# Nanobody variants against a DUF5069 domain-containing protein

The target was a DUF5069 domain-containing protein from Nitrospirota, possibly a single domain of it. Its site was mostly helical, with a few loop residues, and mixed charged side chains with aromatic and aliphatic ones.

Target sequence: MQLDDLCSKGDEAVTSALRSPRERLGGYLLLPRLIDKVRLHAQGTLPPEYVGNLLKPTGSTLDSRFLAFTGLDAEKLREAILTAKNDDAVLAWVERHAISHNPSEKEAWAEEIATYRPTPEMAEYRKKIYPELAGKVDLASISVLDMIDLDEGRIPTR

Starting nanobody (VHH): EVQLVESGGGVVQPGGSLRLSCAASGFDIRAYPMYWYRQAAGIERELIAAIYRRSRLHYVDSVKGRFTISRDNSENTMYLQMNSLRAEDTGLYYCARDQNPGLDQIDGTPEISWGQGTLVTVSS

Folding the sequences together gives this model.
Amino acid sequence: MQLDDLCSKGDEAVTSALRSPRERLGGYLLLPRLIDKVRLHAQGTLPPEYVGNLLKPTGSTLDSRFLAFTGLDAEKLREAILTAKNDDAVLAWVERHAISHNPSEKEAWAEEIATYRPTPEMAEYRKKIYPELAGKVDLASISVLDMIDLDEGRIPTR
Amino acid sequence: EVQLVESGGGVVQPGGSLRLSCAASGFDIRAYPMYWYRQAAGIERELIAAIYRRSRLHYVDSVKGRFTISRDNSENTMYLQMNSLRAEDTGLYYCARDQNPGLDQIDGTPEISWGQGTLVTVSS
Repeated sequence: MQLDDLCSKGDEAVTSALRSPRERLGGYLLLPRLIDKVRLHAQGTLPPEYVGNLLKPTGSTLDSRFLAFTGLDAEKLREAILTAKNDDAVLAWVERHAISHNPSEKEAWAEEIATYRPTPEMAEYRKKIYPELAGKVDLASISVLDMIDLDEGRIPTR
Repeated sequence: EVQLVESGGGVVQPGGSLRLSCAASGFDIRAYPMYWYRQAAGIERELIAAIYRRSRLHYVDSVKGRFTISRDNSENTMYLQMNSLRAEDTGLYYCARDQNPGLDQIDGTPEISWGQGTLVTVSS
């Protein structure tokens, strides 16, 4: 087998490199995925459709909600992720610099995020960009986290 | 600044082929849903083909099997290959970019950026 043949397989490699938004690190929902997105972006391999919301401190994005919950600065978090040896080192940095939260508070926040639903305007947008799913998935009521997992192939349609 | 410039329109006989191009600038064509719309005289623009997230493709029934939407990311250009053209395919063809609030965003305001159009005439 040629080395080139090995490198050309797996056109799903980028999306398989992102952990689900449902994964947690140290009780922090979204943190494993955020680490993956920052690392892929620095490597130039994060798909362009993910770049606009990465570590965006404002708006109604998942990253902005993580930054608001932790109180972390986006630029300092990016730097911490890129200099850390592993996920545990990132977690240690987060625990040292974030607003303090006990396990119960982290769980309540995770449950809040997990119940997010699109506004009516975003529900219509999803119907526009997934016309083949009409009648298969309730795009008006599916949670934000499930929609991401569906889009990235972690859960099947129906 | 967002710009979309269509080209490749012209006059062709029924059964013929054309390839339309949409050169994009001011944004990465991979980051947004991209569309081809068609407008026949006296009616509203109609969506005919789309590239969505993950390069998912959609075609309306009237063009399915005859038209192929694609893009060349190195040229930041979208294409519409039109085969087996019919008289009813005559019209102005527009490329368009949709907003991209991302699936991880719970709100957004619809906004479409349009090109100026390229004319396709199918006549014997």

Every structure and binding effect described here was computed, not measured. Residues are numbered sequentially along each chain, without an antibody scheme.

At the start, the binder's CDR1 rested on target Pro48, while CDR2 paired arginines with target Glu49, Glu132 and Asp151. CDR3 made backbone hydrogen bonds to target Ser60 and Leu62.

## CDR2 and the acidic patch

With p.Arg53Gly + p.Arg54Ser + p.Ile112Asn, predicted binding came out weaker than for the starting design, which remained the running best. Binder Arg53 had formed a salt bridge with target Asp151, and binder Arg54 with target Glu49 and Asp151. Their small replacements only grazed Glu49, and binder position 112 had no steady contact in either form. The lost bridges were a plausible cause, although the mutations were not separated.

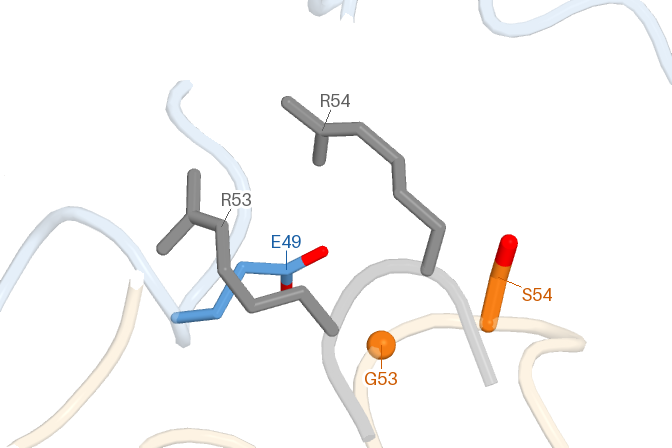
Binder p.Arg53Gly + p.Arg54Ser near target Glu49, with the old binder overlaid on the new pose, old side chains gray, new ones orange and target residues blue. These views use one predicted model apiece and draw its polar contacts as dashes; some don't hold up in repeat predictions, and the text doesn't count them.

Checked in silico, p.Arg54Leu looked like a wash and was not kept. Leucine gave up both salt bridges but lay against target Asp11, Pro47, Glu49 and Tyr50, with a backbone hydrogen bond to Glu49. Binder Arg56 switched its salt bridge from target Glu132 to Asp151. The new contacts apparently offset the lost ones.

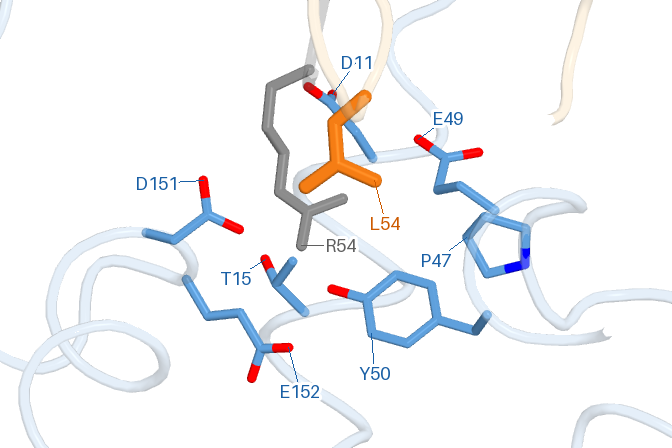
Binder p.Arg54Leu among target Asp11, Pro47, Glu49, Tyr50 and Asp151.

## CDR1 and the start of CDR3

Basically, p.Asp98Ile pushed predicted binding sharply downward and was dropped. Binder Asp98 had rested against target Tyr125, but the variant could not be placed reliably on the target. A branched hydrophobic residue may have disturbed the base of CDR3, though no new contacts were available to show it.

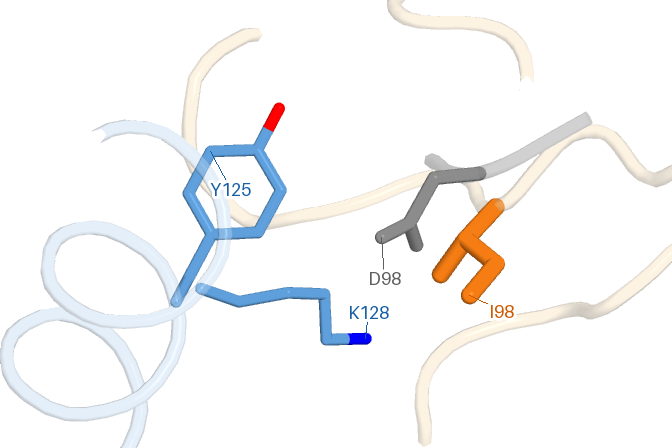
Binder p.Asp98Ile, overlaid on the earlier pose, beside target Tyr125 and Lys128.

When the binder underwent p.Tyr35Met, its complex was predicted to form about as readily, and tyrosine stayed. Binder Tyr35 had only brushed target Lys128, and methionine found no lasting partner. There seemed to be little to lose here.

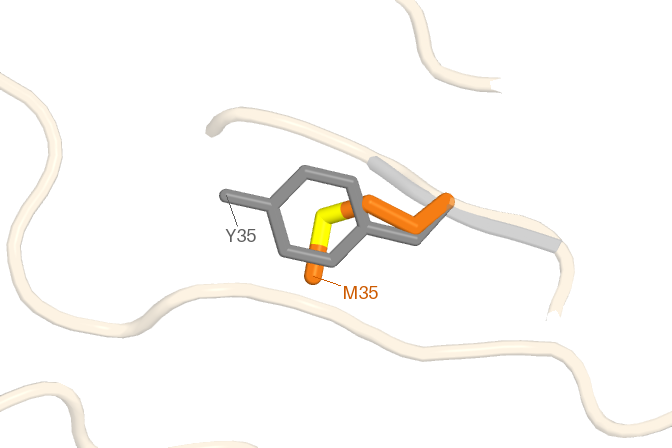
Binder p.Tyr35Met, with the old binder overlaid on the new pose and no target residue near enough to draw.

With p.Ala31Tyr + p.Gln99Tyr + p.Gly102Leu, computed binding came out far weaker than for the running best, which stood. Binder Ala31 had sat against target Pro48, binder Gly102 had skimmed target Asn53, and binder Gln99 had lacked a steady partner. The variant had no dependable pose. All three mutations added bulk, so crowding was possible, but none could be blamed individually.

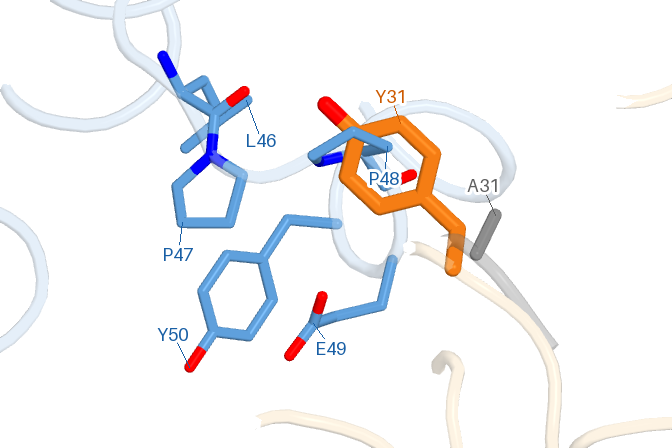
Binder p.Ala31Tyr, overlaid on the earlier pose, beside target Leu46 through Tyr50.

## CDR2 between target Glu49 and Asp151

An in silico check of p.Arg54His suggested a binder upgrade, and it became the running best. In place of arginine's salt bridges, histidine hydrogen-bonded to target Glu49 and Asp151 and nestled against target Asp11, Tyr50 and Asp151. Its backbone also bonded to Glu49. The compact polar ring seemed to combine leucine's packing with arginine's ability to engage both carboxylates.

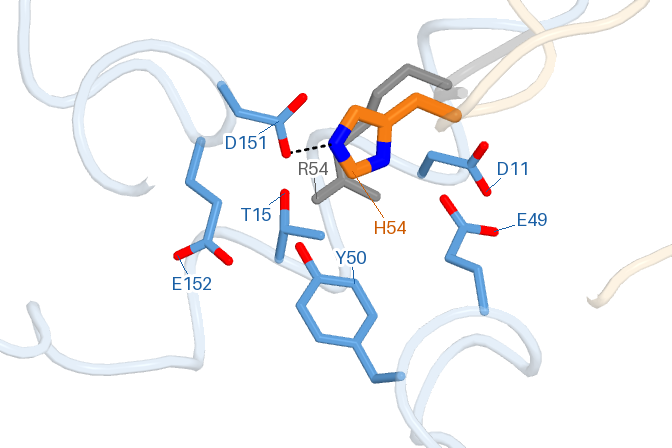
Binder p.Arg54His among target Asp11, Glu49, Tyr50 and Asp151.

## The flanks at target Ser60 and Glu132

In essence, p.Asp107Leu moved predicted binding downward and was not retained. Binder Asp107 had hydrogen-bonded to target Ser60 and touched target Thr119, whereas leucine merely leaned on Ser60. Binder Tyr52 and Arg56 also rearranged their bonds to the target backbone. Removing the serine's polar partner probably contributed.

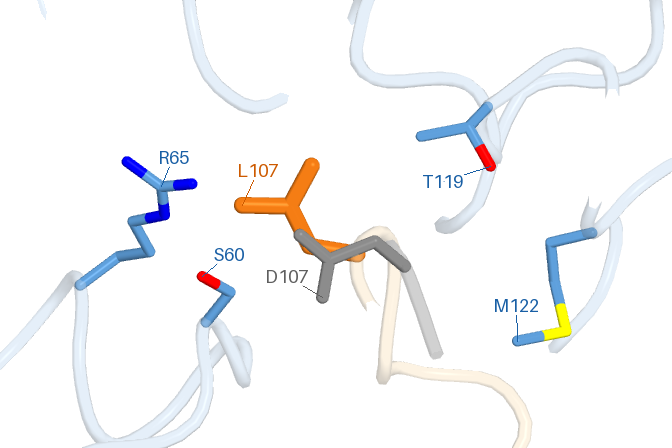
Binder p.Asp107Leu near target Ser60, Arg65, Thr119 and Met122.

After p.Ser55Tyr + p.Arg56Tyr + p.Pro101Val, the complex was expected to form far less readily, and the set was discarded. Binder Ser55 had touched target Cys7, while binder Arg56 had engaged target Ile129, Tyr130 and Glu132. Binder Pro101 had contacted target Asn53, Met122 and Tyr125. No trustworthy pose emerged, leaving added bulk, lost charge and a looser CDR3 as unresolved possibilities.

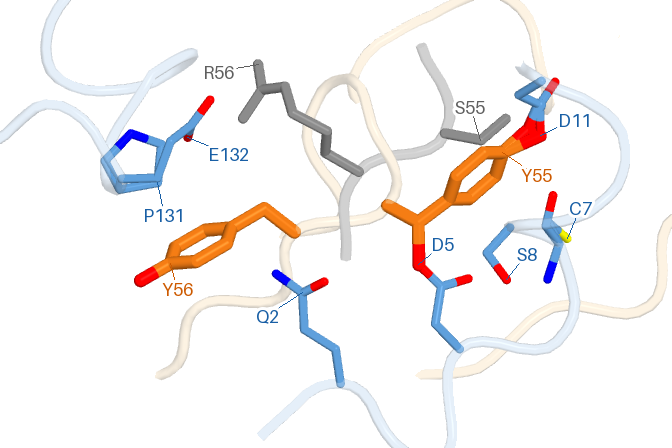
Binder p.Ser55Tyr + p.Arg56Tyr with target residues including Cys7, Ser8, Pro131 and Glu132.

## CDR3 beside target Arg65 and Thr119

With p.Ile106Thr, modelled binding came out much stronger than for the running best, and the mutation was carried forward alongside binder His54. Threonine preserved isoleucine's backbone bonds to target Ser60 and Thr119 and its contact with target Tyr116. It added hydrogen bonds to target Arg65 and Thr119, while binder Gln105 gained one to target Asn53. A small hydroxyl-bearing side chain plausibly suited the neighbouring arginine.

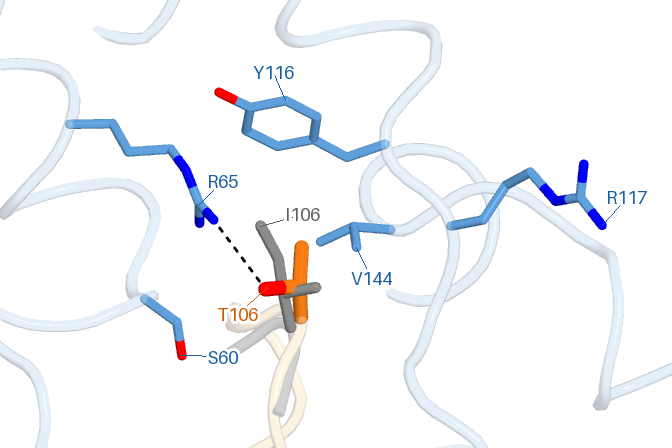
Binder p.Ile106Thr among target Ser60, Arg65, Tyr116 and Val144.

Evaluated in silico, p.Gly108Pro looked like a major downgrade, so glycine stayed. Its backbone had hydrogen-bonded to target Thr119, whereas proline pressed against target Met122 and Tyr125. Binder Asp104 lost its bond to target Asn53, though it gained a salt bridge to target Arg33. Proline lacks an amide hydrogen and restricts the backbone, which may have reshaped the loop.

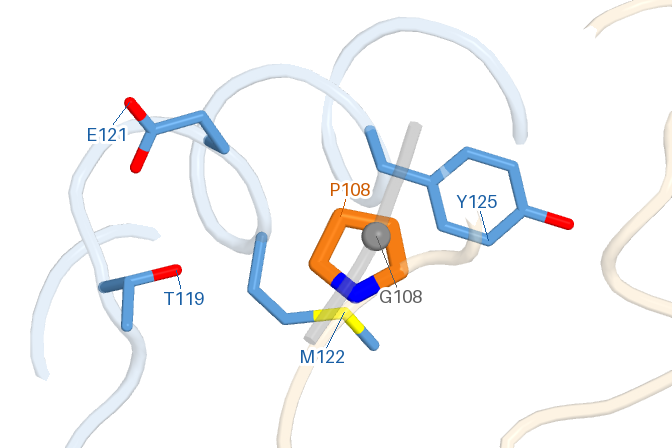
Binder p.Gly108Pro beside target Thr119, Glu121, Met122 and Tyr125.

## Target Lys128 to Glu132 and the surrounding site

Put simply, p.Arg56Tyr drove predicted binding steeply downward and was dropped. Binder Arg56 had bonded to the backbone of target Ile129, lain against target Tyr130 and formed a salt bridge with target Glu132. The variant had no reliable placement. A neutral ring probably could not replace arginine's reach and charge, which may also have hurt the earlier triple containing this mutation.

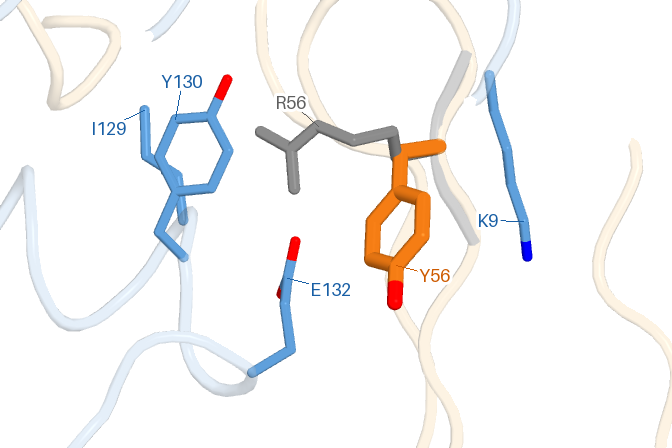
Binder p.Arg56Tyr, overlaid on the earlier pose, near target Lys9, Ile129, Tyr130 and Glu132.

Once the binder carried p.His54Leu + p.Asp98Pro + p.Asp104Ser, its complex was predicted to form much less readily, leaving the running best unchanged. Binder His54 had bonded to target Glu49 and Asp151, and binder Asp98 had paired with target Lys128. Binder Asp104 had bonded to target Asn53 and Leu62. Three polar side chains changed together, and without a credible pose their effects could not be untangled.

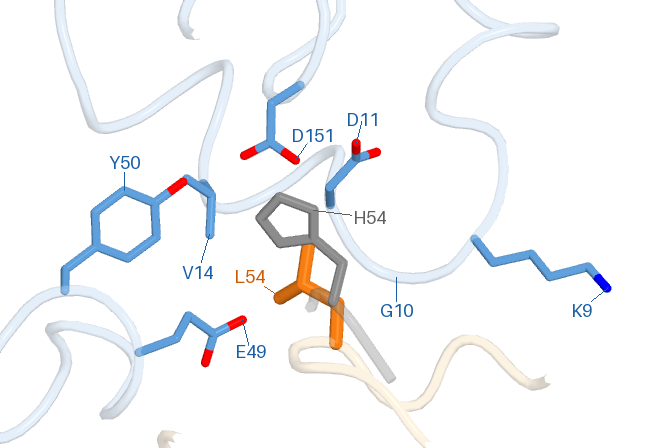
Binder p.His54Leu, overlaid on the earlier pose, near target Asp11, Glu49, Tyr50 and Asp151.

With p.Tyr35Asp, predicted binding came out weaker than for the running best, and tyrosine was kept. Binder Tyr35 by then rested on target Lys128, and aspartate replaced that contact with a salt bridge. However, binder Asp104 lost its backbone pairing with target Leu62, and binder Gln105 its bond to target Asn53. The new charge pair apparently did not repay those losses or the cost of stripping water from a carboxylate.

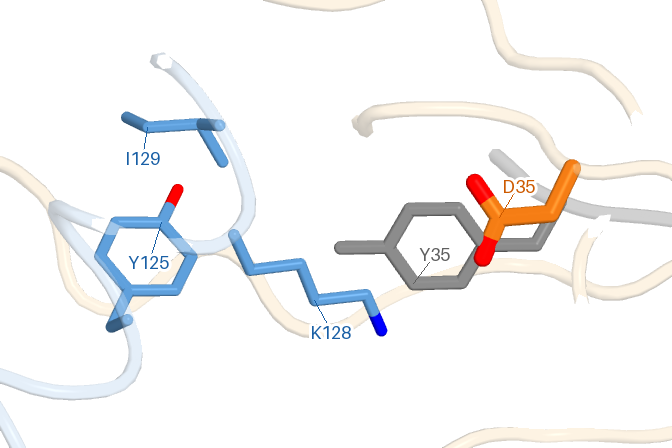
Binder p.Tyr35Asp beside target Tyr125, Lys128 and Ile129.

Checked computationally, p.Tyr52Pro looked like a severe downgrade and was set aside. Binder Tyr52 had hydrogen-bonded to the backbone of target Lys128 and covered target Lys128, Ile129 and Pro131. The variant's position on the target was uncertain. Proline may have distorted CDR2 as well as removing contact surface.

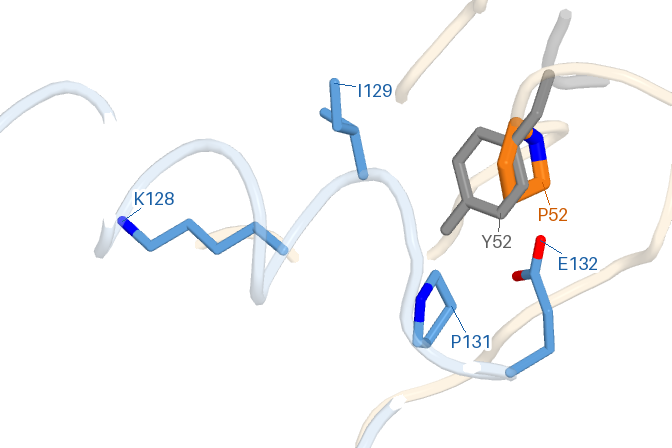
Binder p.Tyr52Pro near target Lys128, Ile129, Pro131 and Glu132.

Basically, p.Tyr52Leu + p.Thr106Leu + p.Ile112Leu pushed predicted binding upward, and all three were kept. Binder Leu52 lost tyrosine's contacts with target Lys128 but still met target Ile129 and Pro131. Binder Leu106 surrendered the hydrogen bonds to target Arg65 and Thr119, retained the backbone bond to target Ser60, and fitted against target Ser60, Thr61, Leu62, Arg65, Tyr116 and Val144. Binder residue 112 only grazed target Lys128 in either form. Broader packing by Leu106 was a plausible explanation, but no design isolated it.

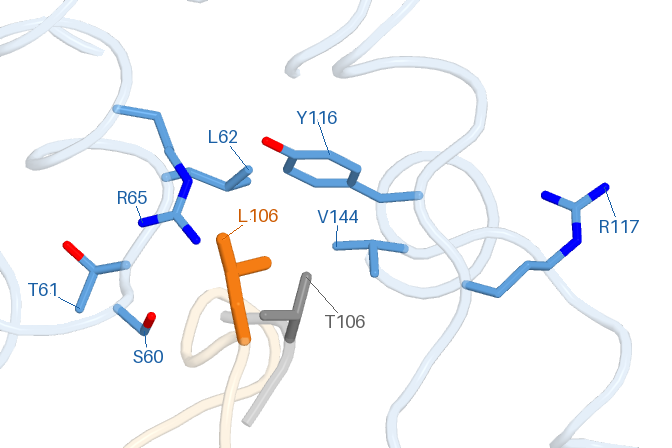
Binder p.Thr106Leu among target Ser60, Thr61, Leu62, Arg65, Tyr116 and Val144.

## The whole interface

The best design overall carried p.Tyr52Leu + p.Arg54His + p.Ile106Leu + p.Ile112Leu relative to the start. Its predicted binding ranked far above the start's, with a confidently modelled interface.

Final sequence: EVQLVESGGGVVQPGGSLRLSCAASGFDIRAYPMYWYRQAAGIERELIAAILRHSRLHYVDSVKGRFTISRDNSENTMYLQMNSLRAEDTGLYYCARDQNPGLDQLDGTPELSWGQGTLVTVSS

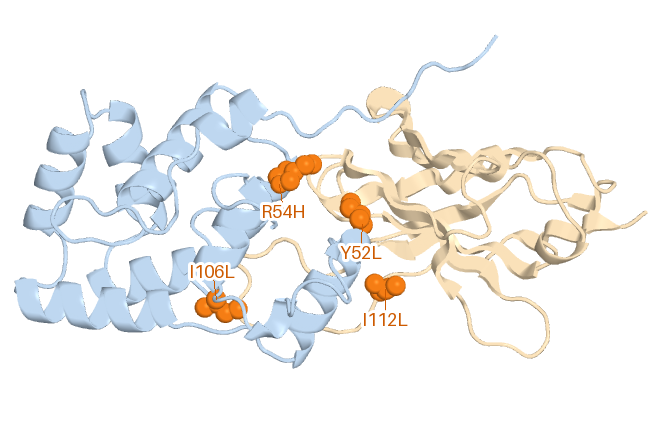
The final complex, with the target pale blue, the binder pale orange and side chains that differ from the start as orange spheres.

In the binder's CDR2, the predictions favored His54 for both packing and hydrogen bonding at target Glu49 and Asp151, and a long, positive Arg56 for target Glu132. The best design also kept binder Arg53 paired with target Asp151, and a sizeable hydrophobic residue at binder position 52 against target Ile129 and Pro131.

In CDR3, they favored Asp98 beside target Tyr125 and Lys128, a polar Asp107, a flexible Gly108, and intact backbone pairing with target Ser60 and Leu62. Binder position 106 did well with hydrogen-bonding threonine or, alongside two other mutations, broadly packing leucine.

The predictions disfavored proline at binder positions 52 and 108, tyrosine at 56, and the aliphatic replacements tried at 98 and 107. They also disfavored aspartate at binder position 35, even though it made a new salt bridge.